Mutating a minibinder against a DUF4355 domain-containing protein

The target was a DUF4355 domain-containing protein.

Target sequence: MAEETNTEVVETETVDNPETTEADKTFTQDELNHIVQERVQRAVAKAQKDAEDKIKQAQSEGERLAKLTKDERAKEEEAKRLADLEAREKAIAVKELRIETQSLLSDEGLPIEFLDVVMADTAESVKDNIASIRKVFDEAVEKRVNERLTQSKPRRGATAGAMSKAEIMAVQDANERQKLIAENLELFRKG

Starting binder sequence: SDGLERFIEFMLELLEGSDSPDGRELARILREGQEAIRSGDERRFLRSFRRLIRREEDPDFASTLAALYKIFVNGFRRRRRARRSS

Predicted structure:
């Protein structure tokens, strides 16, 4: 462990006045001035050396960085160019996947508003999401049909056969769905 | 306003008029989804949906509900990211 001696030297024993010049090593005013001047000179010399060392370190670091930064700048510029190309390719792939997803939704007769609901990182995951939604809708429609068939009670003259826009769009058979849309155009005009 | 909200509304319309206990329970849970959209807190909705999946006795339909659950989780995650960006 390093011995801490710097502060002891600094304090100089609470420097005293001339009345203590006896055998206890008191300092005259001239001796105190000399001690203070020496401490100031050492502080200045230390500051000069510290500044010179910092300048030398900065110069050495600057020379090293200048050589490296020229080569590293060229490498960084090439890496940036490659990263920009990759980012553009990825953005194009995302846009292409979104367009494909719109087509897949249209093919399944699902509203375009579901685009962000079914979006995923891959076309396979998008297709899986769309298929799962189709299955849920198909099962919900089947359950409603089964509920209507098992209810033999009081639907006299009821319009239980009227389909909503959501029910028509959930029909899986594209030909049947188009026929139902054509028969129910009022539900679909104006979007 | 966003696709998740319209998706929940579409599902609720599809379940409109269902007299089955299963249809009414799913509709109730989907209304919790509407509240989650308004509040920004989907924890109750997702918990209720998980409970629905666990109670489903038909494994094929339970798997379908599990896939739908993932769609909801991702949808609410995207919503939180969009709000932070605005």
């Amino acid at each position: 462990m390093a011995e801490e001696t710097n502060t002891e030297v600094v304090e100089t024993e609470t420097v005293d006045n001339p009345e203590t010049t006896e055998a206890d090593k008191t300092f005259t005013q001239d001796e105190l001035n000399h001690i203070v001047q020496e401490r100031v000179q050492r502080a200045v010399a230390k500051a000069q050396k510290d500044a010179e060392d910092k300048i030398k370190q900065a110069q050495s670091e600057g020379e090293r960085l200048a050589k490296l930064t020229k080569d590293e700048r060229a490498k960084e510029e090439e890496a940036k160019r490659l990263a920009d190309l990759e980012a553009r390719e990825k953005a194009i792939a995302v846009k292409e996947l979104r367009i494909e997803t719109q087509s897949l939704l249209s093919d399944e007769g699902l509203p375009i508003e579901f685009l962000d609901v079914v979006m995923a990182d891959t076309a396979e995951s998008v297709k899986d999401n769309i298929a799962s939604i189709r299955k849920v809708f198909d099962e919900a429609v089947e359950k409603r049909v089964n509920e209507r068939l098992t209810q033999s009670k009081p639907r006299r003259g009821a319009t239980a056969g009227a389909m909503s826009k959501a029910e028509i769009m959930a029909v899986q058979d594209a030909n049947e769905r188009q026929k139902l849309i054509a028969e129910n155009l009022e539900l679909f005009r104006k979007g | 306003s966003d696709g998740l909200e319209r998706f929940i509304e579409f599902m609720l319309e599809l379940l409109e008029g269902s007299d089955s206990p299963d249809g009414r329970e799913l509709a109730r849970i989907l209304r919790e989804g509407q509240e989650a959209i308004r509040s920004g807190d989907e924890r109750r909705f997702l918990r209720s949906f998980r409970r629905l999946i666990r109670r489903e006795e038909d494994p094929d339909f339970a798997s379908t509900l599990a896939a739908l659950y993932k769609i909801f989780v991702n949808g609410f995650r995207r919503r939180r990211r969009a709000r932070r960006s605005s």

All structures here were predicted, and each verdict on binding was computed from them rather than measured.

In the first step, simulations predicted that the binder variant p.Ser20Glu/p.Glu57Arg would bind far more favorably than the starting design. In a binder loop, Ser20 had hydrogen-bonded to target Glu147, whereas Glu20 only grazed target Lys143 and Glu147. Loop position 57 had no lasting contact in either form. In the binder's first helix, Gly3 gained a backbone hydrogen bond to target Glu113, and Leu4 settled against target Val117. The mutated residues' own contacts did not explain the gain. This variant became the working design.

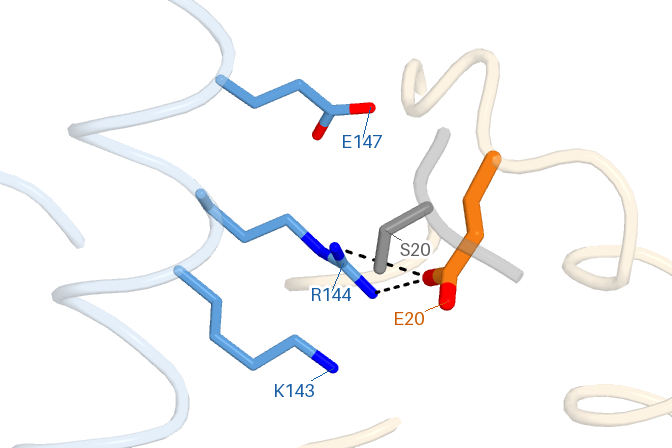
The p.Ser20Glu site, with the old side chain in gray, the new one in orange, and target Lys143, Arg144 and Glu147 in blue. In every panel, a dashed line is a polar contact in that particular model; only those that persist from model to model count as bonds in the text.

The verdict on p.Gly3Asn/p.Glu56Val was likely much worse binding. Binder Gly3 had bonded backbone to backbone with target Glu113, and loop residue Glu56 had formed a salt bridge with target Lys143. The variant could not be placed reliably. A side chain at position 3 may have crowded the close approach of the backbones, and valine could not pair with a charge, but neither effect was isolated.

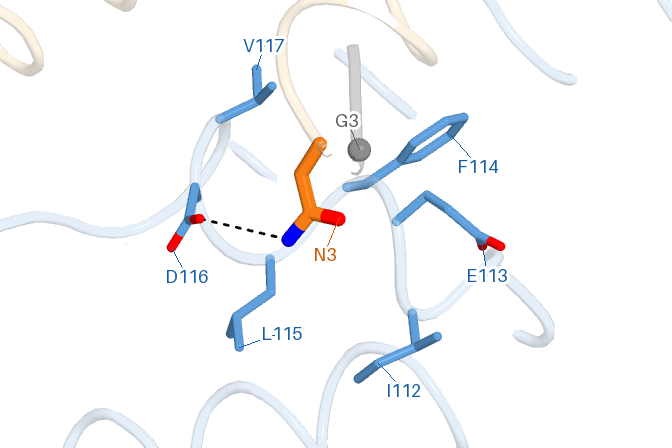
The p.Gly3Asn site beside target residues Ile112 through Val117.

Against the target, p.Phe7Val/p.Phe61Trp made for a far worse predicted binder. Binder Phe7 had nestled among target Phe114, Val136 and Phe137, while valine reached Phe114 and Val117. On the binder's fourth helix, Phe61 had covered target Val136, Glu139, Ala140 and Lys143, and tryptophan let go of Ala140 and Lys143 as the binder shifted. Shrinking one aromatic side chain while enlarging another probably spoiled the fit.

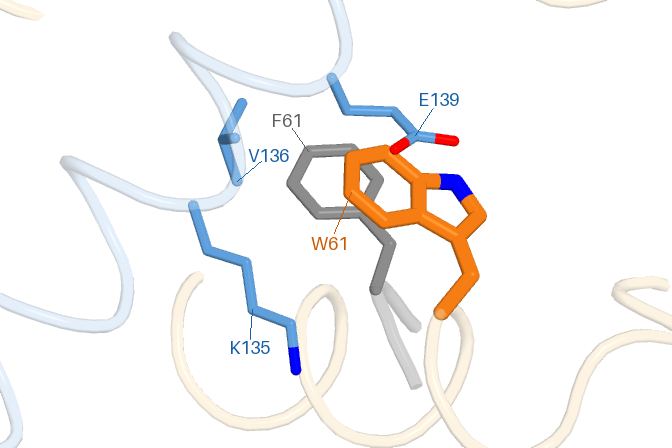
The p.Phe61Trp site with target Lys135, Val136 and Glu139, the old binder overlaid on the new pose.

In the modelled complex, p.Glu56Asp/p.Arg78Pro bound about as favorably as the working design. The shorter Asp56 lost the salt bridge to target Lys143. Proline in the fourth helix gave up the contacts of Arg78 with target Met119 and Ala120 and its salt bridge to Asp121. The binder moved, and its Arg6 switched from target Glu113 to Asp116. The lost bridges thus seemed dispensable or replaceable, but the mutations were not kept.

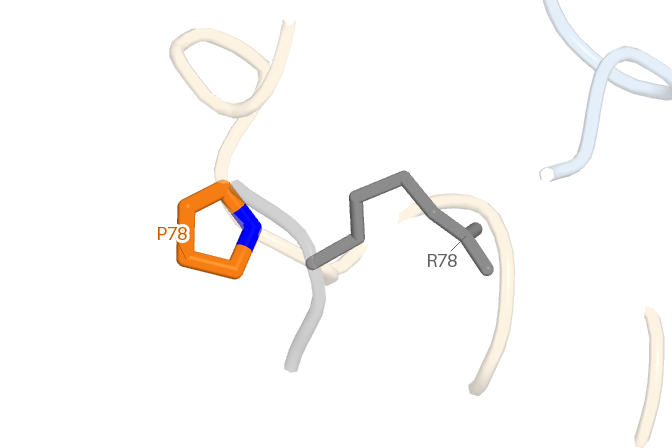
The p.Arg78Pro site, the old binder overlaid on the new pose, with no target residue near enough to draw.

For p.Leu68Gly/p.Ile71Tyr, the forecast was much weaker binding. From the fourth helix, Leu68 had rested on target Ile133 and Val136, and Ile71 on target Val117 and Asn129. No dependable arrangement emerged for the variant. Glycine removes a hydrophobic side chain and tends to loosen helices, while tyrosine needs more room than isoleucine, so either could have been responsible.

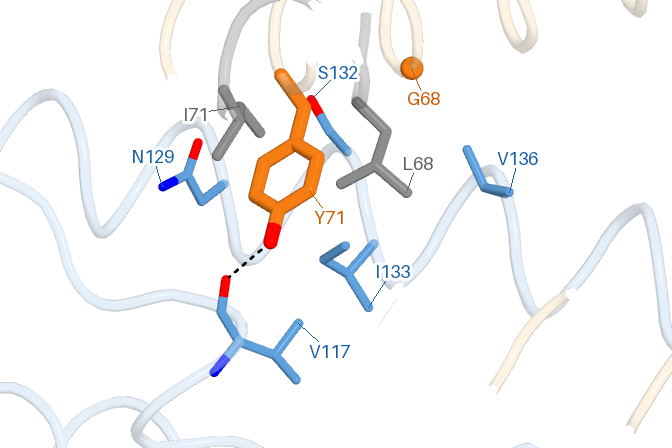
The p.Leu68Gly/p.Ile71Tyr sites with target Val117, Asn129, Ser132, Ile133 and Val136.

The next step, p.Phe10Tyr/p.Glu20Ser, gave a far poorer binder in the predictions. In the first helix, Phe10 had touched only target Phe137, and tyrosine added Pro111 and Phe114. Ser20 recovered its hydrogen bond to target Glu147. However, the binder shifted and lost the Gly3 and Leu4 contacts acquired in the first step. Local gains had apparently been outweighed by a less favorable overall seating.

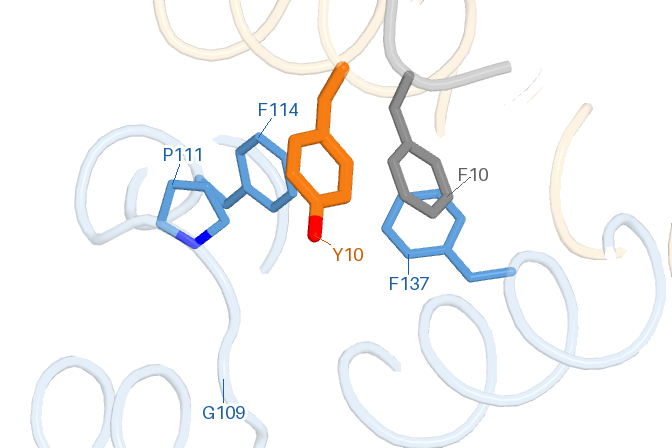
The p.Phe10Tyr site with target Gly109, Pro111, Phe114 and Phe137, the old binder overlaid on the new pose.

Simulated with the target, p.Asp58Gln/p.Arg81His was expected to bind far less favorably than the working design. Binder loop residue Asp58 had only brushed target Lys143, as Arg81 in the fourth helix had brushed target Asp121, and neither replacement held a contact. The Gly3 and Leu4 contacts disappeared again. Such faint interactions hardly explained so large a loss, although each mutation removed a charge that may have attracted its opposite from a distance.

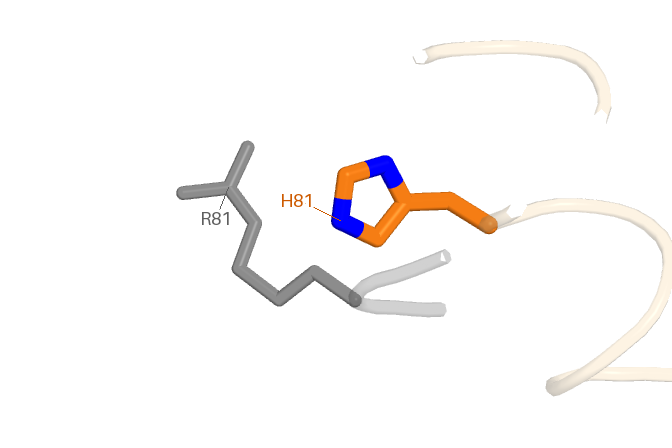
The p.Arg81His site, the old binder overlaid on the new pose, with no target residue within drawing range.

In short, p.Met11Val/p.Arg81Leu likely meant much worse binding. Met11 in the first helix had lightly touched target Ala140, and Arg81 had lain at the edge of target Asp121. Neither new residue engaged the target, and as the binder moved, its Phe7 left target Val136 and Phe137. Short, branched valine may have supported the helix poorly, though this was also another setback involving the loss of Arg81.

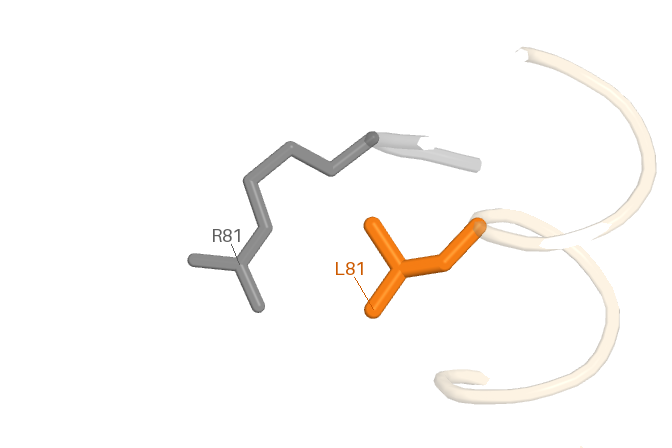
The p.Arg81Leu site, the old binder overlaid on the new pose, with no target residue close enough to show.

Against the target, p.Glu20Ser/p.Ile71Val was predicted to make a far worse binder. Binder Glu20 had skirted target Lys143 and Glu147, and Ile71 had leaned on target Val117 and Asn129. The variant's placement was too uncertain to reveal new contacts. Both returns to Ser20 had now fared badly, suggesting that glutamate mattered more than its sparse contacts implied.

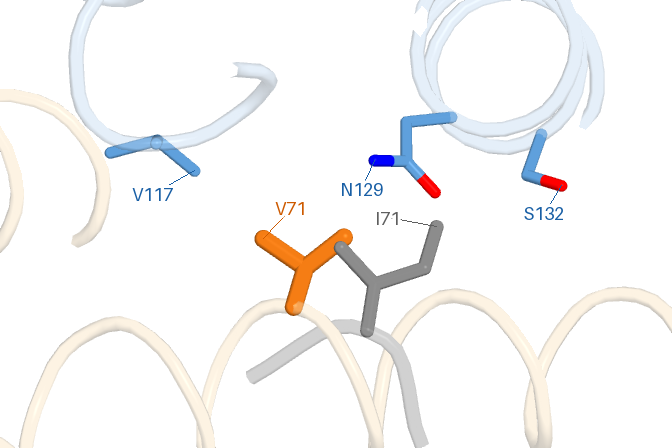
The p.Ile71Val site with target Val117, Asn129 and Ser132.

In simulations, p.Phe10Tyr/p.Ile71Val was predicted to bind more favorably than the working design. Tyr10 spread across target Pro111, Phe114 and Phe137, where phenylalanine had met only Phe137. The smaller Val71 kept target Asn129 but released Val117, and binder Met11 gained packing against target Val136 and Phe137. The pair plausibly let the first helix sit more snugly on this hydrophobic surface. Each mutation had earlier done badly alongside p.Glu20Ser, which cast further suspicion on that reversion. Both were carried into the working design.

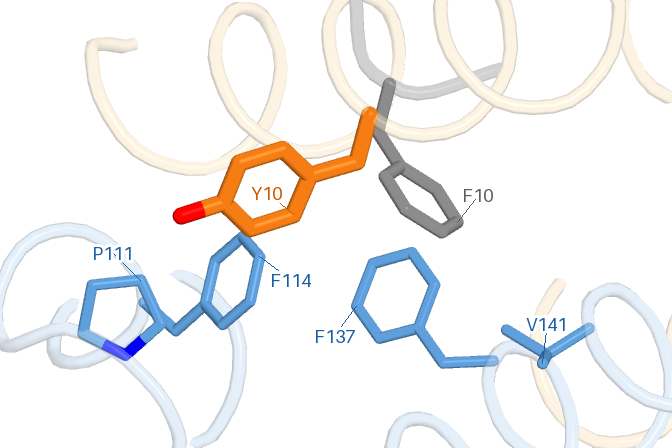
The p.Phe10Tyr site with target Pro111, Phe114, Phe137 and Val141.

The outlook for p.Ser18Val/p.Arg83Ala was much worse predicted binding. Binder loop residue Ser18 had hydrogen-bonded to target Glu147, while Arg83, near the end of the fourth helix, had no regular partner. The variant yielded no trustworthy complex. Valine has no hydroxyl to offer a carboxylate, making position 18 the likelier cause.

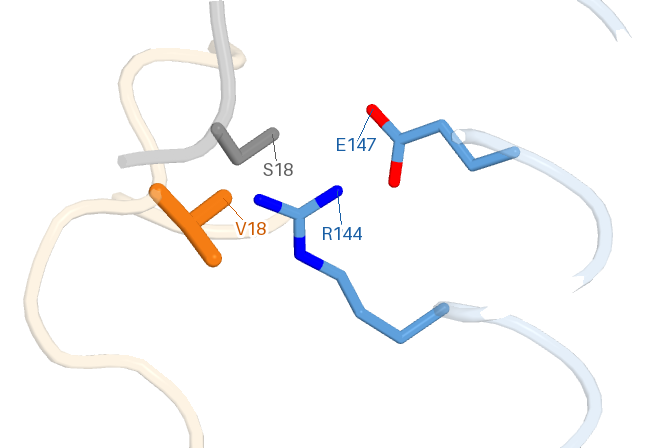
The p.Ser18Val site with target Arg144 and Glu147, the variant overlaid on the earlier design's pose.

The pair p.Ser18Val/p.Asp22Glu made for a far worse computed binder, also without a reliable placement. The hydroxyl that bonded to target Glu147 was again removed, while Asp22, in the binder's second helix, had held no persistent contact. The repeated result strengthened the case for Ser18 without clearing the mutation at position 22.

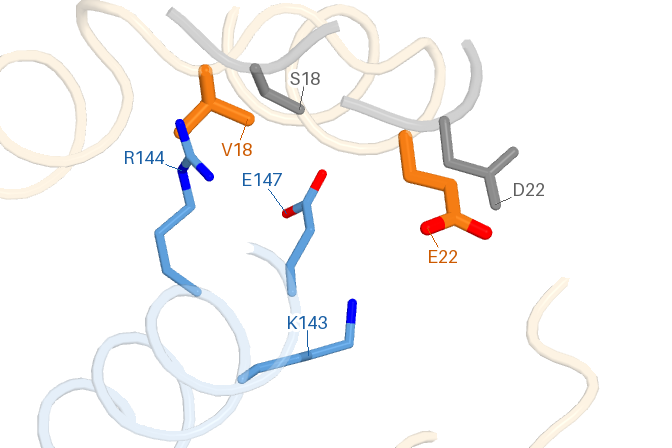
The p.Ser18Val/p.Asp22Glu sites with target Lys143, Arg144 and Glu147, the variant overlaid on the earlier design's pose.

When modelled, p.Glu16Ala/p.Asp22Glu bound far less favorably than the working design, and its position remained unresolved. Binder loop residue Glu16 had made a backbone hydrogen bond to target Arg144, which alanine could in principle retain, so the contacts offered no clear explanation. Either the loss of negative charge near that arginine or the longer side chain at position 22 might have unsettled the loop.

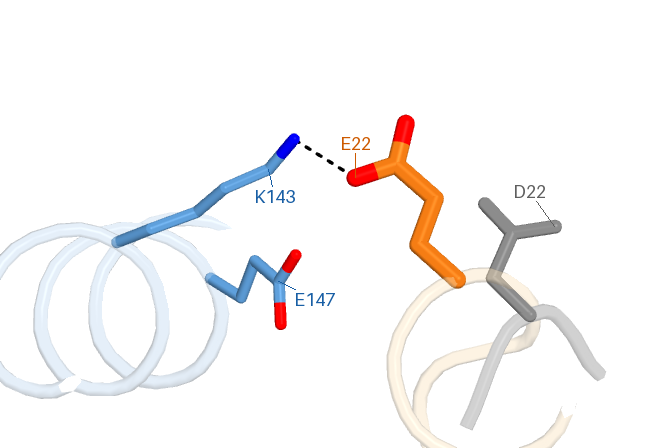
The p.Asp22Glu site with target Lys143 and Glu147.

For p.Leu14Asp/p.Arg78Met, the short answer was likely much worse binding. Leu14 in the first helix had lain against target Ala140 and Val141, with a backbone hydrogen bond to Arg144, and Arg78 had paired with target Asp121. No convincing complex was found. Since proline had been tolerated at position 78 in an earlier design, the more probable culprit was a charged aspartate facing nonpolar side chains.

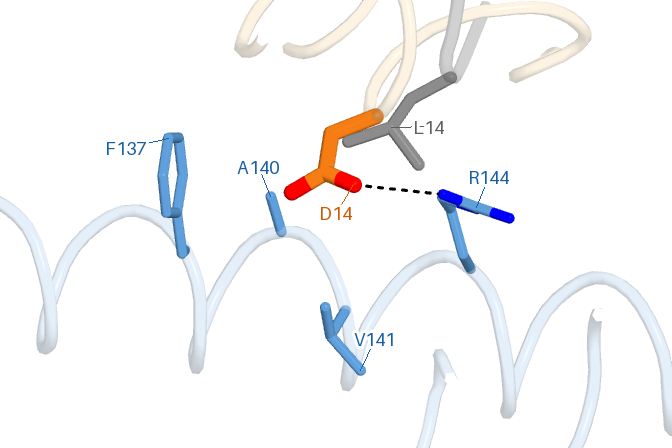
The p.Leu14Asp site with target Phe137, Ala140, Val141 and Arg144.

Against the target, p.Glu56Asp/p.Val71Leu produced a far weaker predicted binder. Asp56 again lost the bridge to target Lys143. Leu71 reached target Val117, Ser132 and Ile133 in addition to Asn129, but the binder shifted, separating its Gly3 from target Glu113 and its Phe7 from target Val136. Because Asp56 had appeared earlier without a net penalty, the bulkier leucine may have levered the binder out of position.

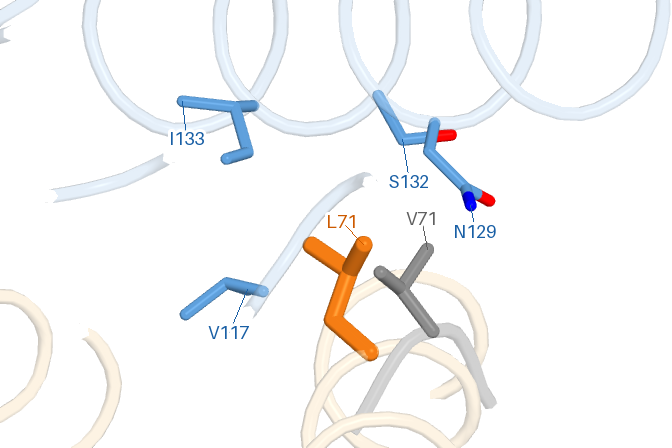
The p.Val71Leu site with target Val117, Asn129, Ser132 and Ile133.

In the predicted complex, p.Tyr10Phe/p.Arg79Lys bound about as favorably as the working design, which was retained. Phe10 kept target Phe137 and traded Pro111 and Phe114 for Val141. In the fourth helix, Lys79 lost the arginine's hydrogen bond to the backbone of target Asp116. Neither that bond nor the tyrosine hydroxyl appeared essential, hinting that Val71 had contributed to the earlier gain.

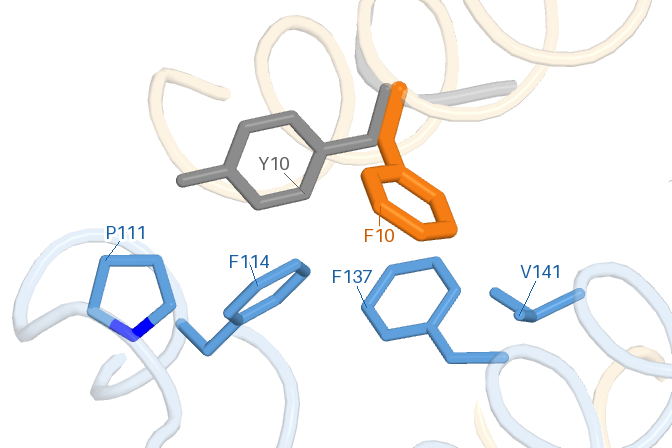
The p.Tyr10Phe site with target Pro111, Phe114, Phe137 and Val141.

The expectation for p.Glu20His/p.Arg78Tyr was much worse binding. In the working design, Glu20 hydrogen-bonded to target Gln151 and lay against Glu147 despite their like charges, while Arg78 met target Met119, Ala120 and Asp121. The variant could not be positioned with confidence. Losing Glu20 fitted the earlier setbacks, although a bulky ring at position 78 could also have interfered.

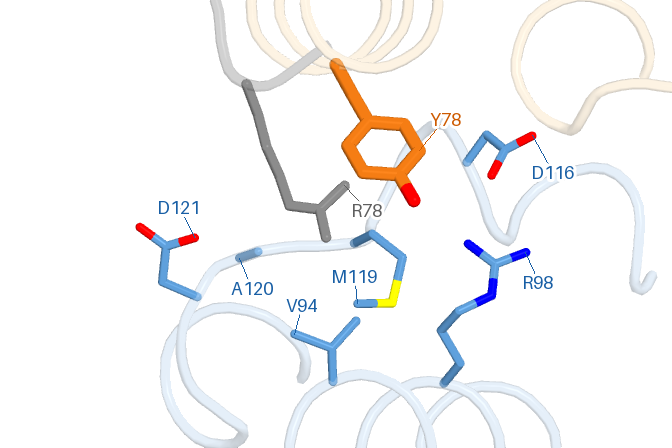
The p.Arg78Tyr site with target Val94, Arg98, Asp116, Met119, Ala120 and Asp121, the variant overlaid on the earlier design's pose.

The best design overall carried p.Phe10Tyr/p.Ser20Glu/p.Glu57Arg/p.Ile71Val. Its interface was modelled with confidence, and it was predicted to bind far better than the starting design.

Final binder sequence: SDGLERFIEYMLELLEGSDEPDGRELARILREGQEAIRSGDERRFLRSFRRLIRRERDPDFASTLAALYKVFVNGFRRRRRARRSS

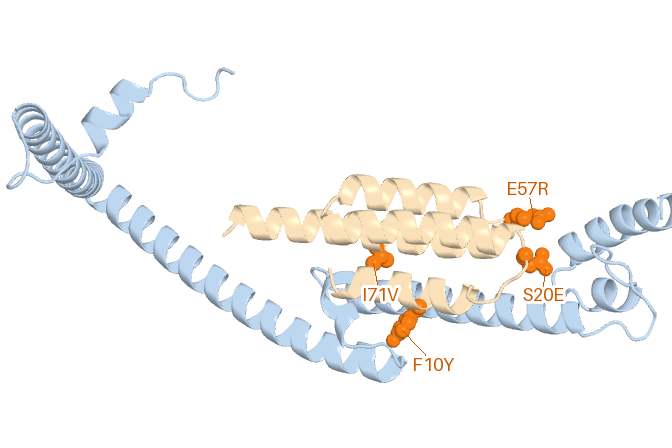
The whole final complex, with the target in pale blue, the binder in pale orange and side chains that differ from the start as orange spheres.

The predictions favored a binder whose first and fourth helices covered the target's hydrophobic surface around Phe114, Val117, Ile133, Val136, Phe137 and Ala140. Because mutations came in pairs, individual preferences remained inferences. On the binder, they pointed to phenylalanine at 7 and 61, either tyrosine or phenylalanine at 10, methionine at 11, leucine at 14 and 68, and a compact valine at 71. Binder Gly3 allowed a backbone bond to target Glu113 that was present in both improved designs.

Around that core, the predictions favored keeping binder Glu16, Ser18 and Glu20 facing target Arg144, Glu147 and Gln151, and perhaps binder Arg81 near target Asp121. The polar contacts of binder Glu56, Arg78 and Arg79 looked more negotiable. The changes to avoid were those that put charge into the hydrophobic patch, cut back its large side chains, added bulk at binder positions 3, 61 or 71, or replaced the polar residues at 16, 18 and 20.